# Antibody Fv substitutions against a bacterial aldehyde dehydrogenase

Target, a bacterial aldehyde dehydrogenase: MTATRFQRRPAVARLLAGRRDLLVVSGLGAPSYDVAAAGDHERNFYLWGAMGSAALVGLGLALAQPKVPVLVVTGDGEMLMGLGGLATVALRNPGNLSIVVLDNGLYGETGGQESHTSGPTDLRAVARGCGIADARTVTSETELAALATRAHAPGNGTVFARIPIDPAPLPRILPPRDGVFLKNRMRSALGLSPL

Starting Fv, numbered sequentially along each chain: VH: QVQLVQSGAEVKKPGSSVKVSCKASGYNFNNYFISWVRQAPGQGLEYLGIILASNGFTNYNEKFKGRVTITADKSTSTAYMELSSLRSEDTAVYYCARKSLRFDSDKIGFDVWGQGTMVTVSS VL: DVVMTQSPLSLPVTLGQPASISCRSSQSLLNGDGDNLLYWFQQRPGQSPRRLIYKASNRDSGVPDRFSGSGSGTDFTLKISRVEAEDVGVYYCMQTITDERTFGQGTKLEIK

Here is the predicted structure of the unmutated complex.
Amino acid sequence: MTATRFQRRPAVARLLAGRRDLLVVSGLGAPSYDVAAAGDHERNFYLWGAMGSAALVGLGLALAQPKVPVLVVTGDGEMLMGLGGLATVALRNPGNLSIVVLDNGLYGETGGQESHTSGPTDLRAVARGCGIADARTVTSETELAALATRAHAPGNGTVFARIPIDPAPLPRILPPRDGVFLKNRMRSALGLSPL
Amino acid sequence: QVQLVQSGAEVKKPGSSVKVSCKASGYNFNNYFISWVRQAPGQGLEYLGIILASNGFTNYNEKFKGRVTITADKSTSTAYMELSSLRSEDTAVYYCARKSLRFDSDKIGFDVWGQGTMVTVSS
Amino acid sequence: DVVMTQSPLSLPVTLGQPASISCRSSQSLLNGDGDNLLYWFQQRPGQSPRRLIYKASNRDSGVPDRFSGSGSGTDFTLKISRVEAEDVGVYYCMQTITDERTFGQGTKLEIK
Repeated sequence: MTATRFQRRPAVARLLAGRRDLLVVSGLGAPSYDVAAAGDHERNFYLWGAMGSAALVGLGLALAQPKVPVLVVTGDGEMLMGLGGLATVALRNPGNLSIVVLDNGLYGETGGQESHTSGPTDLRAVARGCGIADARTVTSETELAALATRAHAPGNGTVFARIPIDPAPLPRILPPRDGVFLKNRMRSALGLSPL
Repeated sequence: QVQLVQSGAEVKKPGSSVKVSCKASGYNFNNYFISWVRQAPGQGLEYLGIILASNGFTNYNEKFKGRVTITADKSTSTAYMELSSLRSEDTAVYYCARKSLRFDSDKIGFDVWGQGTMVTVSS
Repeated sequence: DVVMTQSPLSLPVTLGQPASISCRSSQSLLNGDGDNLLYWFQQRPGQSPRRLIYKASNRDSGVPDRFSGSGSGTDFTLKISRVEAEDVGVYYCMQTITDERTFGQGTKLEIK
């Protein structure tokens, strides 16, 4: 019953450390602030209004850029609103996609309301039930290091990982909000026309 | 054939250091942890620490913090464990063992062990 | 520290008879996915340890089916249904619920 809870900012910093070509999609709210806290980057795409879509945006990127690793960093509340997307992820099963859920049991952007993950919902089990073969809960620093290594050097299919985190609120670190800017910036980083 | 082959036995004086090597073959060294475990004569197994060869991530047993350093050389597929400020109670067989990174399997940890390296600390 | 306690520490057994080794942890080894992060190793005389059982109950490949693991939470058991001469050695449990892995004291299995 030993449930390790990580500090969210160091955990995200570990996931992003040593990135080279990694594309990052962050879900609405605290996950986007956590990614921004690790340093803004031209390969970061922060979602500001698309609650429930982070996994599918990541999937789309992974399919469009099959040689480039893609990491989704989102919250348990955002993931709960888009569970059906996990079935589409499992169907396509790209080897360059990793979906990481920072699970605090709260809906941080909705005023800290208790989420289903402090209740009966097990996101790892849901991902497995949707057909994602590599679905796990990270419970130690060694497991976090292994996840980070996998996220930067993809392999046999998509990884889903749940990271239990300390729910204590942290100061917001607001990344760029303009979706056109974010899209154009990432396309430019990939050597593509902004249009 | 997956193998971990360790360096030979060493005799050391108290206060000195020892560096044991563990050469891996038959697999992609960069995709596995190497862990170090010791066994004093007639006693049980004691964990020292772990390294992930690809990025140098390490974790150490707090008991040995400040005395143990684990490193890896990717070009030779070799991990090293250095123990400093040796005491007579550090006399032991030192083992390396690999640990899988696989997340799609129920298997993890310590599936292949080196042959062991005897380190004797005596005045 | 997670303390792992094995019993018995010495286990003389008649050939062909069953053997049972207990391992207790100071805290639950059950992780958030329902896995028990408990492993069993065999160390034959003069040899390196060999993994027998992973995640409490799963036999490693090449391990004879006379070995079985069971238990959950804090209490675990390794059973050998019929002891053979080659089973002589020391058996260790190990936890991985924490990064600082800890082992039990070992159980020395001997033939009477």

All structures and binding effects described here are computed predictions, and none has been tested experimentally.

## Round 1: light-chain D99->T

Light-chain D99, in CDR-L3, hydrogen-bonds to target S140 and T142 and to the backbone of E141 and T142, while resting against those last two residues. Introduced into the starting design, which is the first reference, D99->T produces a predicted loss in binding.

The variant has no reliable modeled pose. Threonine is neutral and branched, and probably cannot reproduce the hydrogen bonds a carboxylate accepts at the start of this target helix.

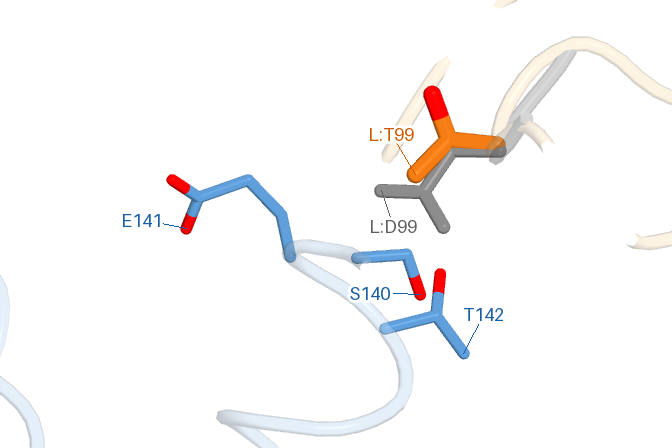
Light-chain D99->T overlaid on the earlier pose, with the old side chain gray, the new one orange, and target S140, E141 and T142 blue. The close-ups each come from a single predicted structure, whose polar contacts are dashed; the text counts only contacts that most of the models share.

## Round 2: heavy-chain F33->Y and light-chain S28->A

Heavy-chain F33, in CDR-H1, lies against target T142 and A146, and light-chain S28, in CDR-L1, touches target M1. Relative to the reference, F33->Y with S28->A weakens the modeled association.

The new contacts are uncertain. Either the added hydroxyl or the trimmed serine could be responsible.

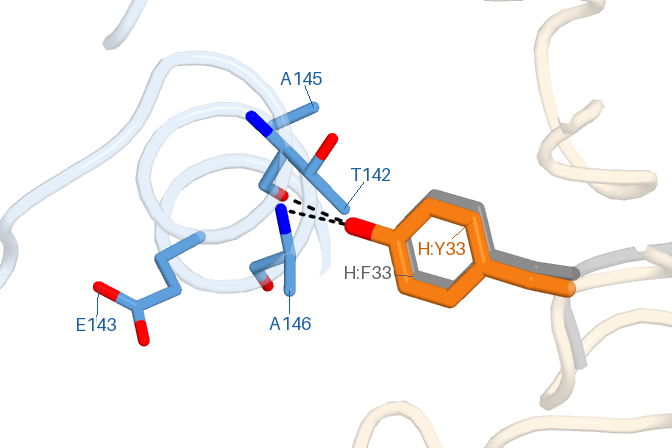
Heavy-chain F33->Y beside target T142, E143, A145 and A146.

## Round 3: light-chain D99->R

This variant carries light-chain D99->R, replacing the aspartate bonded to target S140, E141 and T142. Predicted affinity decreases relative to the reference.

No dependable pose emerges. The exposed backbone amides at a helix's amino end generally favor a negative acceptor, so a long, positive donor is probably a poor match.

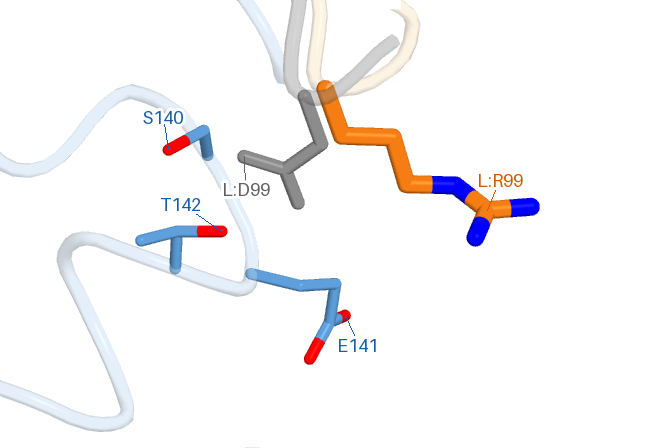
Light-chain D99->R overlaid on the earlier pose, near target S140, E141 and T142.

## Round 4: heavy-chain F57->L

Heavy-chain F57, in CDR-H2, covers target E141, T142 and A145. Placed in the reference, F57->L produces a computed loss in binding.

The antibody cannot be positioned with confidence. Leucine remains hydrophobic but may cover this helix surface less well than a broad, flat ring.

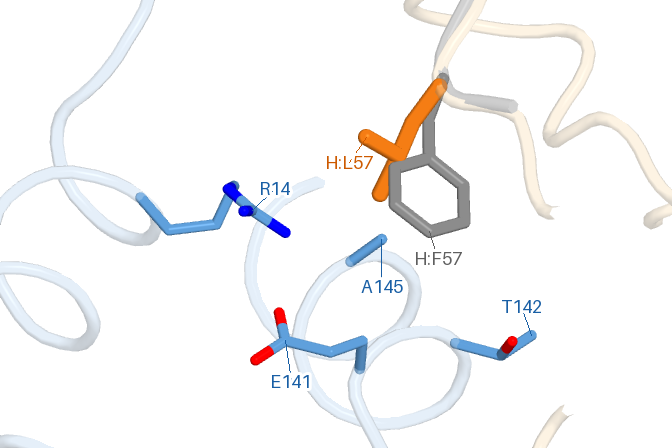
Heavy-chain F57->L with target R14, E141, T142 and A145.

## Round 5: light-chain D99->Y

Light-chain D99->Y puts an aromatic ring where aspartate bonds to target S140, E141 and T142. Compared with the reference, it is predicted to weaken the association.

The resulting geometry is unresolved. Tyrosine can hydrogen-bond, but its hydroxyl probably sits too far out to replace the compact carboxylate.

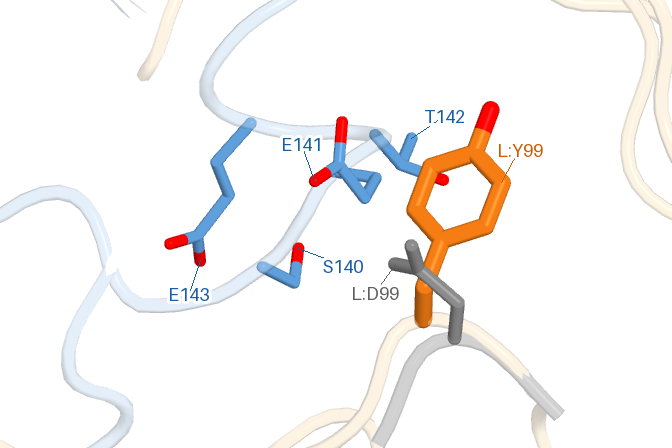
Light-chain D99->Y overlaid on the earlier pose, beside target S140 through E143.

## Round 6: heavy-chain F33->H and light-chain D99->K

Heavy-chain F33->H changes the ring against target T142 and A146, while light-chain D99->K replaces the acid bonded to target S140 through T142. Expected affinity falls, and the starting design remains the reference.

There is no trustworthy pose to inspect. The charge reversal is a plausible cause given round 3, though the more polar histidine may also contribute.

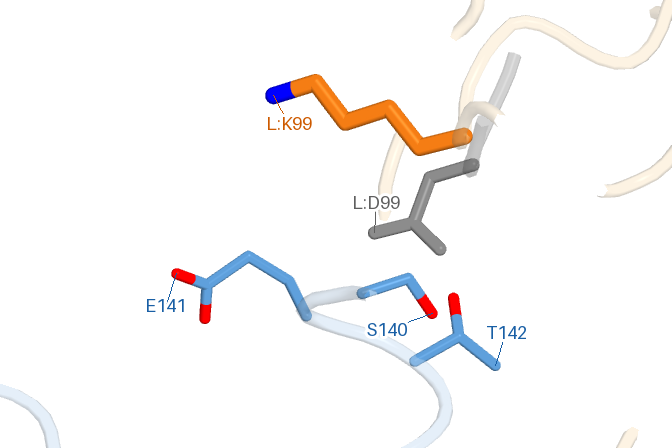
Light-chain D99->K overlaid on the earlier pose, with target S140, E141 and T142.

## Round 7: heavy-chain F103->W and light-chain G32->L

Heavy-chain F103, in CDR-H3, contacts target R136, A146 and L147, and its backbone hydrogen-bonds to R136. Light-chain G32, in CDR-L1, only grazes target T137. Introduced together, F103->W and G32->L produce a large predicted gain in binding, and both enter the reference.

The tryptophan lies against target R136, T137, V138 and E143, without the earlier backbone bond. The leucine meets target T137 and T139, and heavy-chain S54 gains contact with target T149. Both larger side chains plausibly bury more surface, but their contributions cannot be separated.

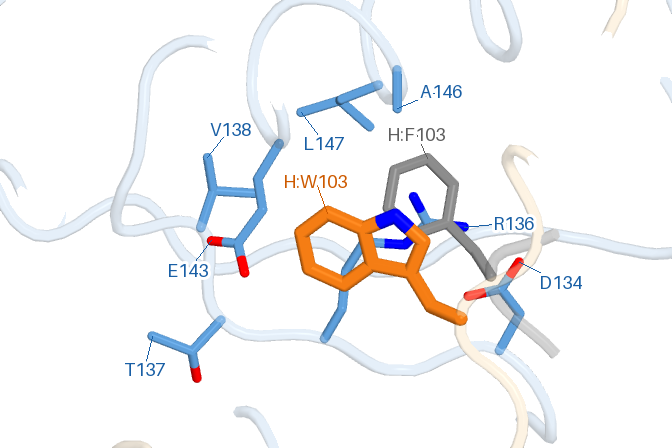
Heavy-chain F103->W among target D134, R136, T137, V138, E143, A146 and L147.

## Round 8: heavy-chain L52->F and W103->T

Heavy-chain L52, in CDR-H2, touches target A145, while heavy-chain W103 spans target R136, T137, V138 and E143. Relative to the reference, L52->F with W103->T greatly weakens the modeled association.

Neither new residue can be placed reliably. Threonine probably gives up much of the indole's coverage, and phenylalanine may crowd the helix, but neither effect is isolated.

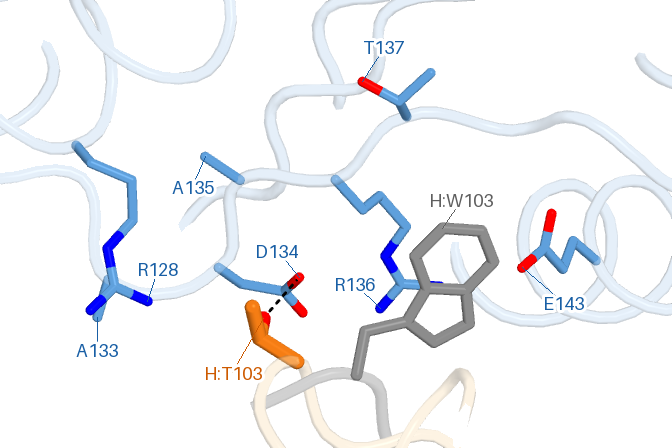
Heavy-chain W103->T with target R128, A133 through T137, and E143.

## Round 9: heavy-chain F33->Y

This variant carries heavy-chain F33->Y alone, adding a hydroxyl to the ring that meets target T142 and A146. Predicted affinity decreases relative to the reference.

Tyrosine still touches target T142 and now hydrogen-bonds to its backbone, but the A146 contact disappears, and heavy-chain W103 loses target E143. The new bond apparently fails to repay the lost packing and the cost of drawing a hydroxyl out of water.

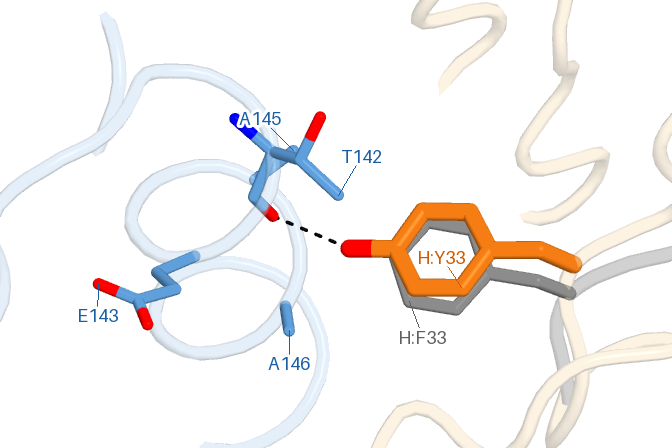
Heavy-chain F33->Y near target T142, E143, A145 and A146.

## Round 10: light-chain D99->T

Light-chain D99 still hydrogen-bonds to target S140, E141 and T142. Introduced into the current reference, D99->T produces a large computed loss in binding.

As in round 1, the pose is uncertain. The packing added in round 7 does not appear to make this polar anchor dispensable.

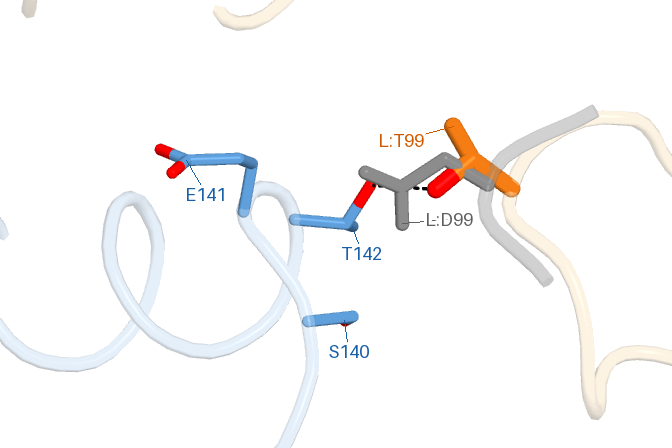
Light-chain D99->T beside target S140, E141 and T142.

## Round 11: light-chain R101->Y

Light-chain R101, in CDR-L3, makes only glancing contact with target T142. Relative to the reference, R101->Y strengthens the predicted association and is carried forward.

Tyrosine also just brushes T142, so direct contact does not explain the gain. Heavy-chain W103 now reaches target L147 and A161, which suggests an indirect effect on how the loops settle.

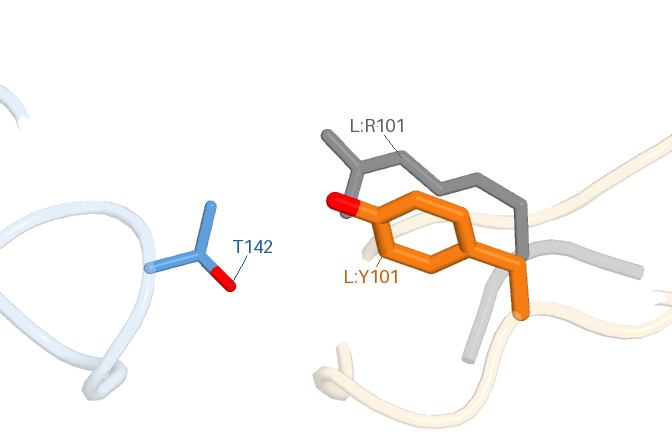
Light-chain R101->Y near target T142.

## Round 12: heavy-chain L101->I

Heavy-chain L101->I alters a CDR-H3 residue resting on target A146 and T149. Computed affinity increases, and this variant becomes the reference.

Isoleucine touches the same residues, leaving the cause open. Branching closer to the backbone may steady the loop or fit the helix more snugly.

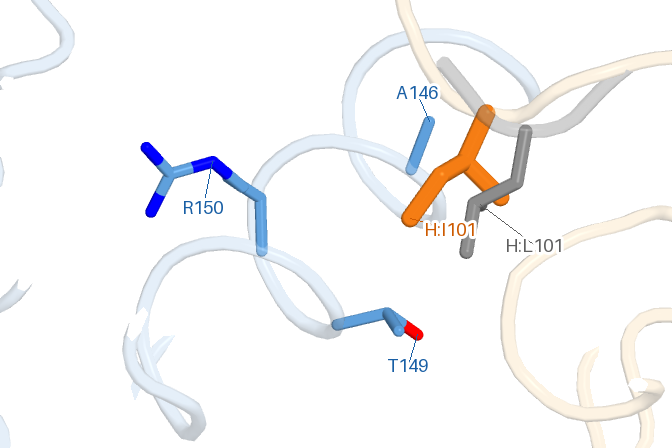
Heavy-chain L101->I beside target A146, T149 and R150.

## Round 13: heavy-chain W103->A and light-chain D99->M

Heavy-chain W103 now contacts target D134, R136, L147 and A161, with its backbone bonded to R136. Light-chain D99 retains its bonds to target S140 through T142. Added to the reference, W103->A and D99->M produce a large predicted loss in binding.

Modeling yields no convincing arrangement. Losing both the indole and the carboxylate probably undermines two anchors, in unknown proportions.

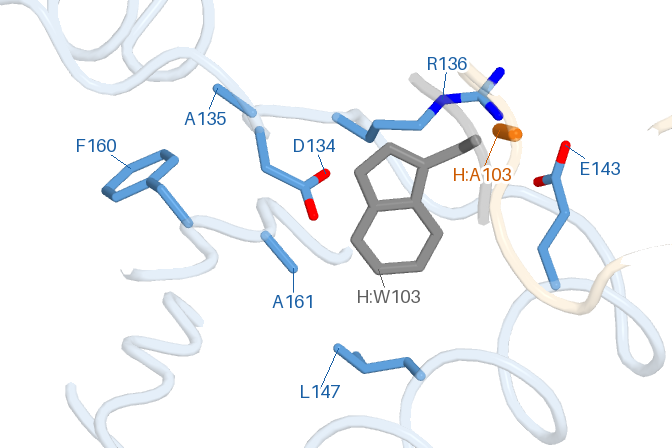
Heavy-chain W103->A overlaid on the earlier pose, among target D134, A135, R136, E143, L147, F160 and A161.

## Round 14: heavy-chain D104->Y

Heavy-chain D104, in CDR-H3, touches target D134, bringing two negative charges close together. Relative to the reference, D104->Y leaves the modeled association essentially unchanged and is not kept.

Tyrosine only skims target A133. Relief of the repulsion may be offset by the lost contact, or this position may simply contribute little.

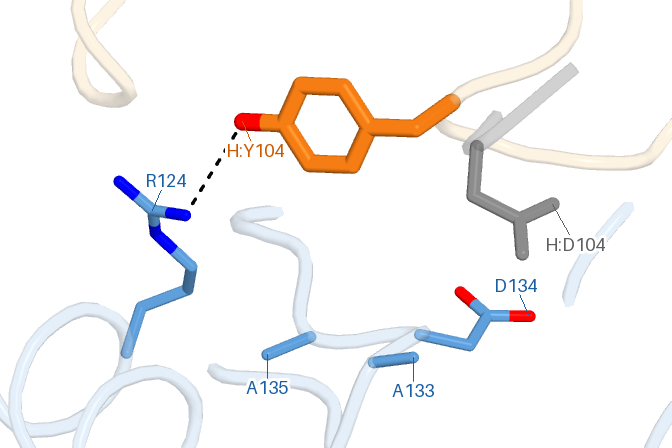
Heavy-chain D104->Y with target R124, A133, D134 and A135.

## Heavy-chain L101->I and F103->W with light-chain G32->L and R101->Y

The design with these four substitutions ranks highest in the series and is predicted to bind far better than the starting Fv.

Its sequence: VH: QVQLVQSGAEVKKPGSSVKVSCKASGYNFNNYFISWVRQAPGQGLEYLGIILASNGFTNYNEKFKGRVTITADKSTSTAYMELSSLRSEDTAVYYCARKSIRWDSDKIGFDVWGQGTMVTVSS VL: DVVMTQSPLSLPVTLGQPASISCRSSQSLLNLDGDNLLYWFQQRPGQSPRRLIYKASNRDSGVPDRFSGSGSGTDFTLKISRVEAEDVGVYYCMQTITDEYTFGQGTKLEIK

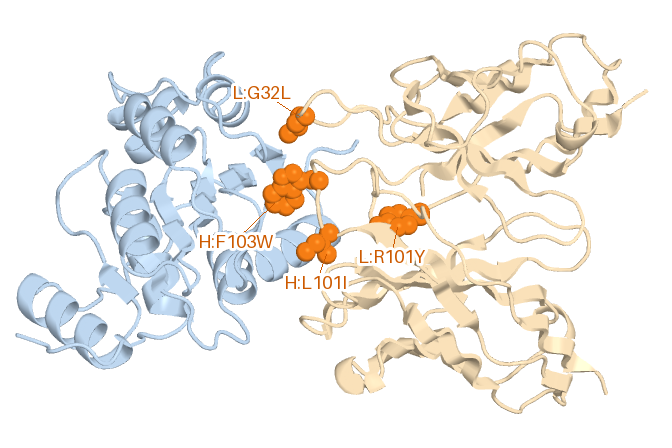
The whole final complex, with the target pale blue, the binder pale orange, and side chains that differ from the start as orange spheres.

The predictions favor a binder that covers the target helix from E141 to T149 and the neighboring strand around R136 and T137. The clearest preference is aspartate at light-chain 99, accepting hydrogen bonds where the helix begins. Threonine, arginine and tyrosine each lower predicted binding there, as do paired substitutions that include lysine or methionine.

Along the helix, the models favor nonpolar packing from phenylalanine at heavy-chain 33 and 57 and isoleucine at heavy-chain 101. Toward the strand they favor bulk, with heavy-chain W103 and light-chain L32 supported as a pair. Tyrosine is preferred to arginine at light-chain 101 despite minimal target contact, while heavy-chain 104 tolerates either aspartate or tyrosine.

Several polar contacts look worth preserving, although no round varies them. Light-chain D33 forms a salt bridge with target R124 and hydrogen-bonds to T137, and heavy-chain S54 and N55 hydrogen-bond to target T149.

The predictions argue against replacing light-chain D99, adding a hydroxyl to heavy-chain F33, or trading the heavy-chain F57 ring for leucine. Shrinking heavy-chain W103 or enlarging heavy-chain L52 also looks risky, though that evidence comes only from paired substitutions.